Designing a minibinder against GrpE

The target is GrpE from Chloroflexota, a co-chaperone that helps DnaK exchange its bound nucleotide. The sequence used here may cover only one domain of the protein.

Target sequence: MMPRNSEDEYNGEPETEAVEKEGAEVPGPALAGERKKAEEYLASWQRAQADFVNYKRRMEQERLDFNRYANANLILGLLPVLDDLERALEAVPAKYKNHDWVEGVRLVERKFKTSLEGQGVKPIQALGEPFDPNFHEALRQDKGREGIIIEVFQKGYMLNDKLLRPARVVVGNGEGETKEEE

The binder has 66 residues and forms two helices joined by a loop.

Starting binder sequence: DKEREFAYEIYEIAEEIEERLERQKEKESKGEDPDLEKLARKIKRLAKELREIADEFLEIIEEEEQ

Co-folded model of the target and the binder:
Amino acid sequence: MMPRNSEDEYNGEPETEAVEKEGAEVPGPALAGERKKAEEYLASWQRAQADFVNYKRRMEQERLDFNRYANANLILGLLPVLDDLERALEAVPAKYKNHDWVEGVRLVERKFKTSLEGQGVKPIQALGEPFDPNFHEALRQDKGREGIIIEVFQKGYMLNDKLLRPARVVVGNGEGETKEEE
Amino acid sequence: DKEREFAYEIYEIAEEIEERLERQKEKESKGEDPDLEKLARKIKRLAKELREIADEFLEIIEEEEQ
């Protein structure tokens, strides 16, 4: 058994340190004073350790937040690809909608959407909803129910609890519609 | 981790698109339909964009791990 400490000993430091305090062997009161100082140093050390742990947690959280931000930018780049894929499939003539190959591409579109959902990407509900500038961007107004989204030009998306891309919409201006009760 | 897995999922989507395009060419051996050909070209471009985005994603992950 041999803790290593013999020469640099510090860790060890054997026996001599207690001598240079204040005066030698002063009874009781001096001992109580040294005990109080030791308790204060321990408390300060504990606070410093807690601060360091909290600092490490904040730094780790900031790193995680940075990763989410980088992912958001890359996911933003994927959304136009999804838009174009959806648009291409919508443009398929009706006579080919059940074509083997076209249906295969639809399955891939669904897989793509599922992968995005797994990352926390969710579409913003827009058509038929009241316009809300926190989630929608109005491109123009046209006849329709006042303040209600009547057309979606580009889907918007949330990433978890944050806006990733607003829905780009057309909002009704109240013209050309008979007011309904309620 | 999750970011790397997501990048691989995007690669898989691009590969699946390319496989379906190749099978379509083999079955329809010649320009059978201009509308389907136009769709195939657009989808092929989208698969390329997916690969490029996935590559960028992996590069960012690798830089952070260093």

The site is mostly helical. It includes a hydrophobic stretch formed by target L74, L78, V81, L85, V108 and F112, the charged D84 and K111, and the aromatic Y96 and W101. All structures and binding effects described here are computed, and none has been measured. Each round makes a mutation in the parent, the best binder so far, and is judged against it.

Problem 1. Assess whether the E12A variant is likely to gain or lose affinity for the target.

Solution. Likely neither; affinity probably holds. In the first helix, binder E12 forms a salt bridge with target K111, whereas alanine makes no consistent contact. A hydrogen bond from binder R20 to the backbone of target G104 also disappears. Neither link seems essential, perhaps because water competes well for such polar groups. The parent stays.

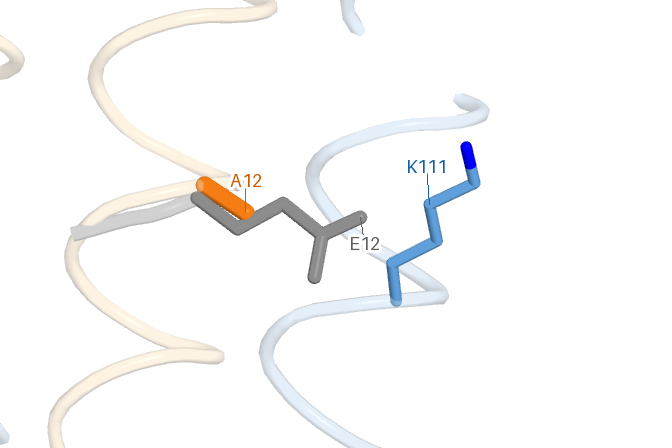
Binder mutation E12A near target K111, with the old side chain in gray, the new one in orange and target residues in blue. These views use one predicted model apiece and draw its polar contacts as dashes; the description keeps to bonds found in a majority of the models.

Problem 2. Is there any binding benefit from D33L?

Solution. None. It is a predicted liability. Binder D33, in the loop, lies against target Y96 and hydrogen-bonds to it. With leucine, the binder cannot be placed reliably on the target. A bulky nonpolar side chain may be a poor match for this loop position, and the mutation is dropped.

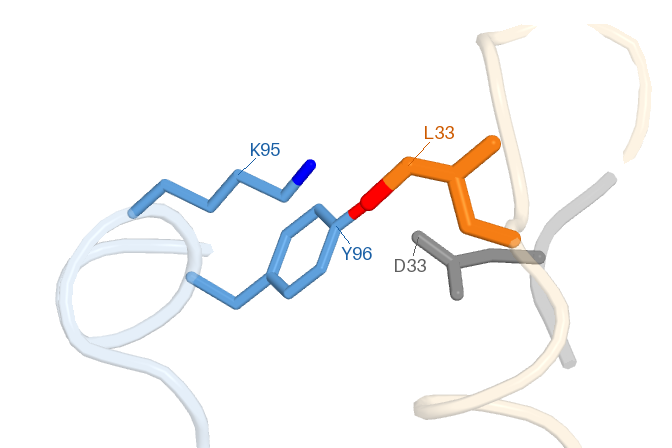
Binder mutation D33L with target K95 and Y96.

Problem 3. Does F6D render the binder less effective at binding the target?

Solution. Yes, it is predicted to be less effective. The ring of binder F6, early in the first helix, nestles among target I75, L78, S115, L116 and Q119. The aspartate variant has no dependable binding position, probably because a small charged group replaces a broad nonpolar surface in largely greasy surroundings. F6 is kept.

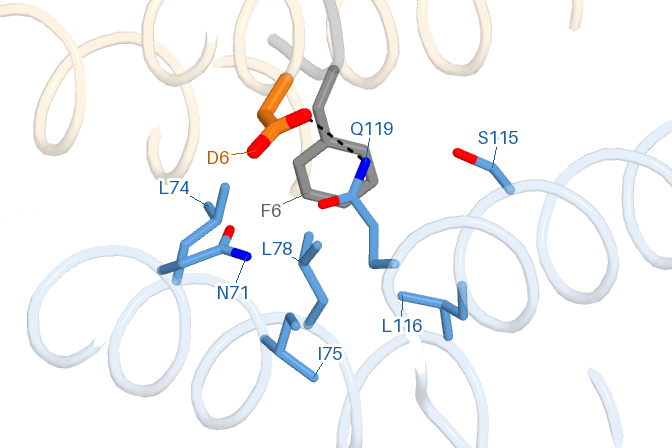
Binder mutation F6D amid target residues including I75, L78, S115, L116 and Q119.

Problem 4. Assess whether the L50P variant is likely to gain or lose affinity.

Solution. Likely to lose affinity. Binder L50 reaches from the second helix to target V81 and F112, and with proline the arrangement of the complex becomes uncertain. Proline lacks leucine's reach and cannot donate a helical backbone hydrogen bond, so it may damage both the contact and the helix. L50 remains.

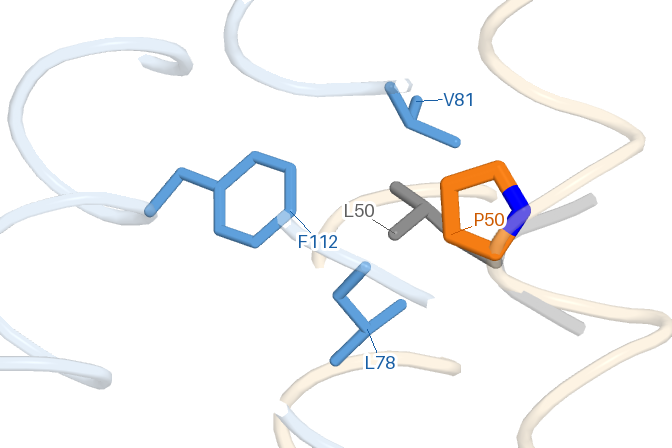
Binder mutation L50P with target L78, V81 and F112.

Problem 5. Does E9P bring any binding benefit?

Solution. No, it is expected to be a liability. Binder E9, in the first helix, hydrogen-bonds to target S115. Proline cannot make that side-chain bond and may also bend the helix. No trustworthy complex emerges, and the parent stands.

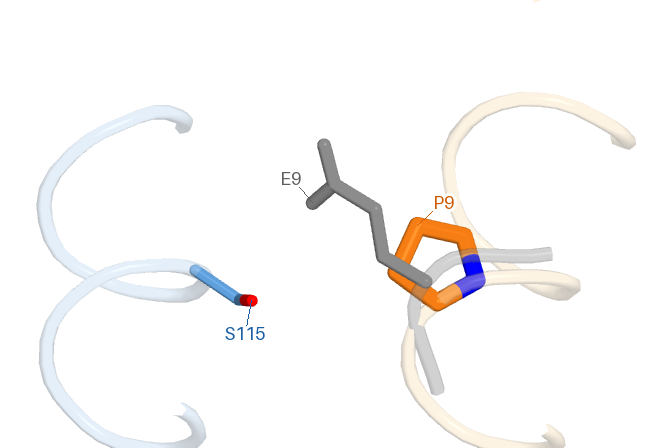
Binder mutation E9P beside target S115.

Problem 6. Does E9Y make the binder less effective?

Solution. Yes, less effective by prediction, and again the binder's placement is in doubt. Tyrosine suits a helix better than proline does, so helix disruption is unlikely to explain both results. Each replacement removes the carboxylate that bonds to target S115, which suggests that this group matters. E9 is retained.

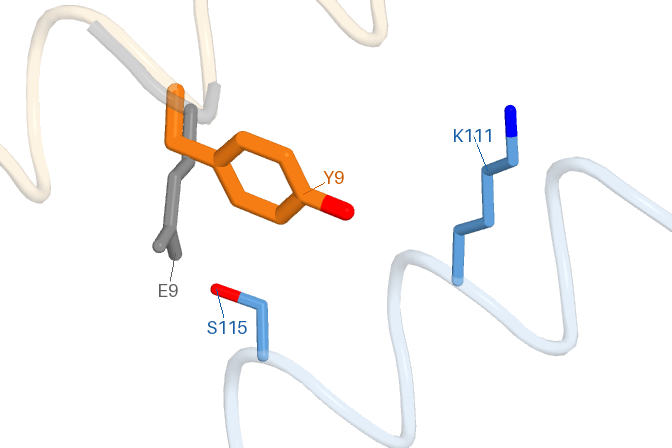
Binder mutation E9Y near target K111 and S115.

Problem 7. Assess whether the I10E variant is likely to gain or lose affinity.

Solution. Likely to lose it. Binder I10, in the first helix, rests against target L78 and F112, while the glutamate variant finds no convincing fit. Those hydrophobic neighbors presumably cannot repay the cost of stripping water from a charge. The mutation is discarded.

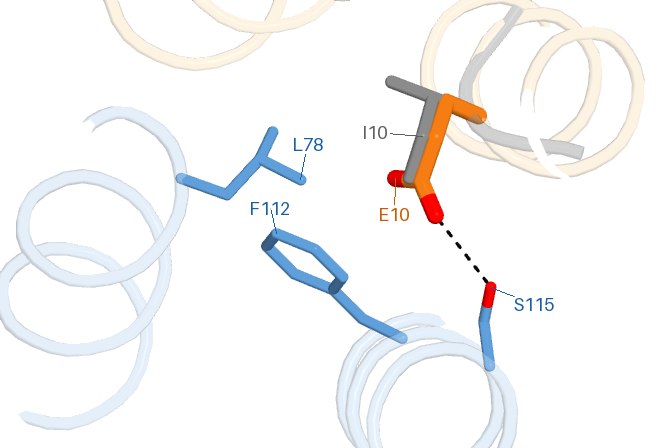
Binder mutation I10E with target L78, F112 and S115.

Problem 8. Is any binding benefit expected from E16R?

Solution. None. It is a modelled liability. Binder E16, in the first helix, touches target V108 and forms a salt bridge with target K111. With arginine, the binding geometry is unreliable. Reversing the charge plausibly turns attraction to the lysine into repulsion, and E16 stays.

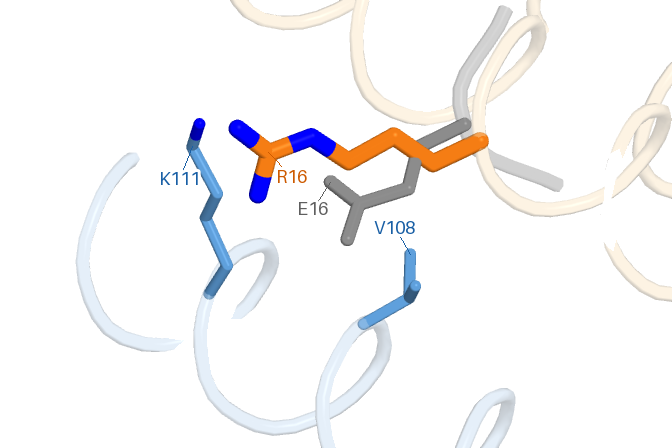
Binder mutation E16R with target V108 and K111.

Problem 9. Does L39I render the binder less effective?

Solution. No, it is predicted to be more effective. In the second helix, binder L39 contacts target A88 and W101; isoleucine keeps A88 and trades W101 for A91 and V92. Binder I43 gains contact with target L85 and A88, and binder E28 gains a hydrogen bond to target H99. Meanwhile, binder K42 and E49 lose touch with target A88 and V81, respectively. Isoleucine branches closer to the backbone, which may seat this helix more snugly against the small nonpolar residues. L39I becomes the parent.

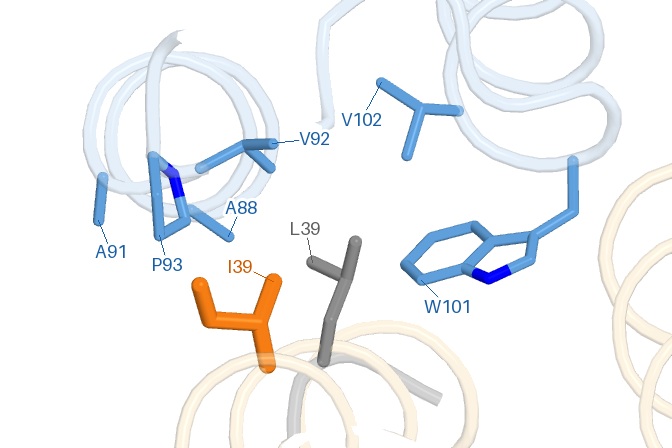
Binder mutation L39I among target residues including A88, A91, V92 and W101.

Problem 10. Assess whether the R20W variant is likely to gain or lose affinity.

Solution. Probably neither. Binder R20, in the first helix, lies over target G104. Tryptophan spreads across target D100, W101, G104 and V105, but binder I43 loses its own contact with V105. The gain and loss may offset each other, and the parent is unchanged.

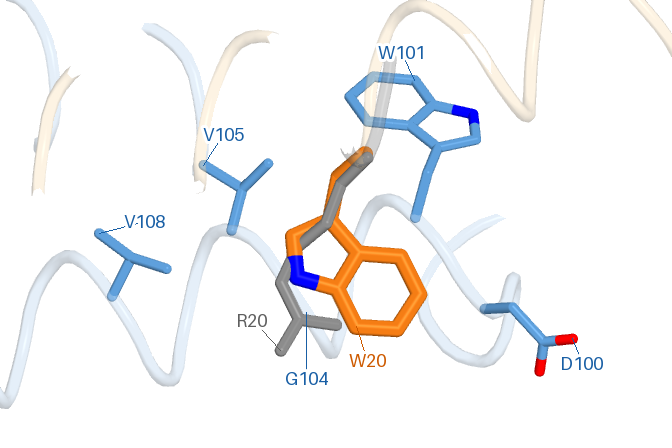
Binder mutation R20W with target D100, W101, G104, V105 and V108.

Problem 11. Is there any binding benefit from D33S?

Solution. The prediction is no benefit, no harm. Serine only grazes target Y96 and gives up the hydrogen bond made by binder D33. Since serine is tolerated where leucine was not in an earlier parent, the loop may need a small polar residue more than that particular bond. D33 is kept.

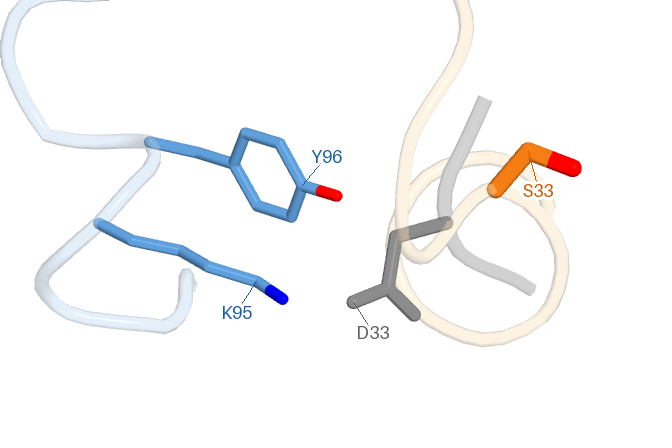
Binder mutation D33S with target K95 and Y96.

Problem 12. Does Q24Y make the binder less effective?

Solution. No, the model finds it more effective. Late in the first helix, binder Q24 touches target H99 and W101, and tyrosine touches the same residues, so contacts alone do not explain the gain. A flat, rigid ring may complement these aromatic side chains better than a flexible amide. Q24Y joins L39I in the parent.

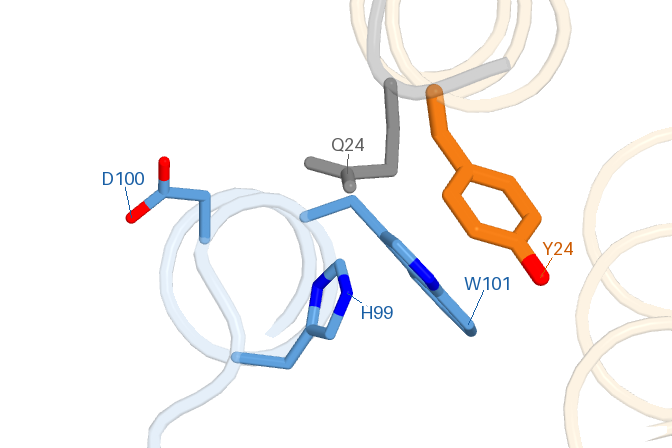
Binder mutation Q24Y with target H99, D100 and W101.

Problem 13. Assess whether the L50H variant is likely to gain or lose affinity.

Solution. Likely to lose affinity, and by a large margin. Histidine keeps the contacts of binder L50 with target V81 and F112 and adds target L78. Binder E49 regains target V81, while binder F6 loses target L78. Despite the added contacts, a polar ring is probably costly to bury here. Together with the proline result, this argues for a nonpolar, helix-friendly residue, and L50 stays.

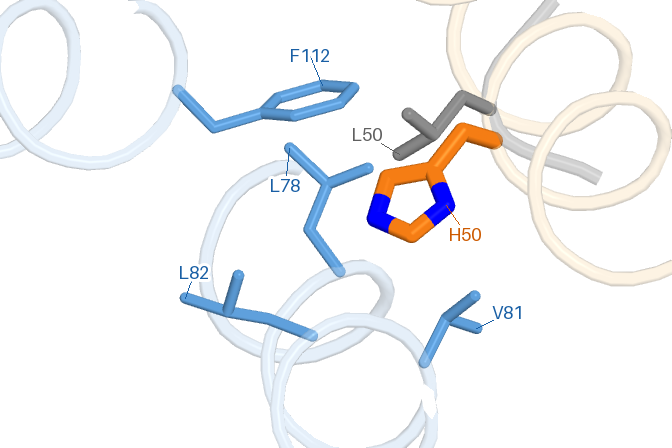
Binder mutation L50H with target L78, V81, L82 and F112.

Problem 14. Does I13L offer any binding benefit?

Solution. Yes, a predicted benefit. At binder position 13, in the first helix, both side chains meet target V108, K111 and F112. The differences lie elsewhere: binder I17 now reaches target V105, and binder L50 adds target L78 and L82. Binder E16 loses its salt bridge to target K111, and binder I39 loses target A88. Leucine's shape may let both helices settle more closely onto the hydrophobic surface. I13L is carried forward.

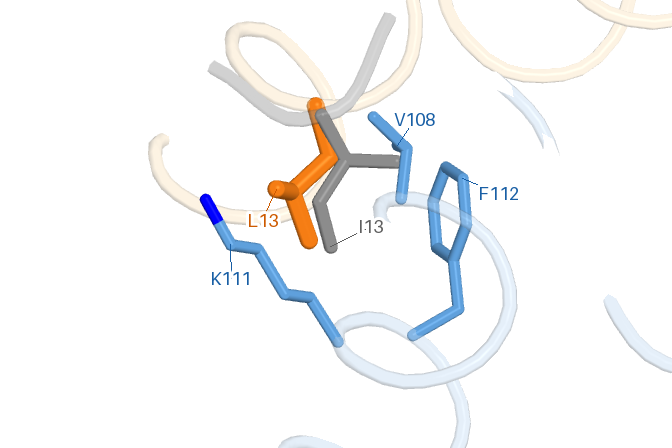
Binder mutation I13L with target V108, K111 and F112.

Problem 15. In this parent, does R20W render the binder less effective?

Solution. No, it is predicted to be about equally effective. Tryptophan extends arginine's contact with target G104 to D100 and W101. Binder E16 and K27 form salt bridges with target K111 and D100, respectively, and binder I39 recovers target A88. In exchange, binder F6 loses target L74, binder I17 loses target V105, and binder Y24 loses target H99. The larger ring again seems to redistribute contacts without net gain, so R20 remains.

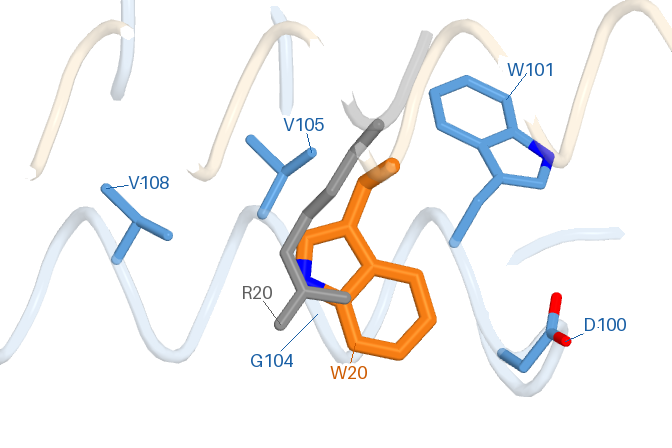
Binder mutation R20W in the updated parent, with target D100, W101, G104, V105 and V108.

Problem 16. Assess whether the E16Q variant is likely to gain or lose affinity.

Solution. Likely to lose affinity. Binder E16 leans on target V108, whereas glutamine only brushes V108 and K111. This parent has no salt bridge at position 16, but the negative charge may still attract the nearby lysine, a reading that also fits E16R. The mutation is not adopted.

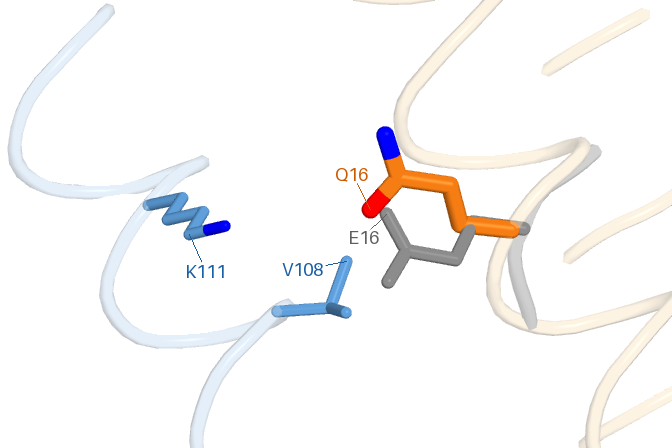
Binder mutation E16Q with target V108 and K111.

The best design carries I13L, Q24Y and L39I. It is predicted to bind far better than the starting binder, and its interface is modelled with confidence.

Final binder sequence: DKEREFAYEIYELAEEIEERLERYKEKESKGEDPDLEKIARKIKRLAKELREIADEFLEIIEEEEQ

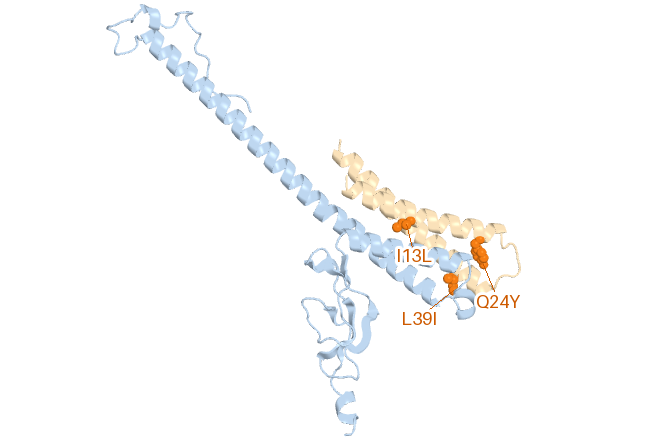
The whole final complex, with the target in pale blue, the binder in pale orange and the side chains that differ from the start as orange spheres.

Against this target, the predictions favor a hydrophobic face shared by both binder helices. Binder F6, I10, L13 and L50 cover the surface around target L78, V108 and F112, while binder I39 meets target A91 and V92. Shape counts as well as hydrophobicity, with leucine preferred at 13 and isoleucine at 39. Binder I17, L21, L36, I43 and L46 extend this face, although no round tests them.

Around that face, the predictions favor tyrosine at binder position 24 beside target H99 and W101, glutamate at 9 for target S115, glutamate at 16 near target K111, and a small polar residue at 33 by target Y96. Binder positions 12 and 20 tolerate the replacements tried. The predictions argue against acidic residues at 6 and 10, histidine at 50, proline at 9 or 50, leucine at 33, and giving up the negative charge at 9 or 16.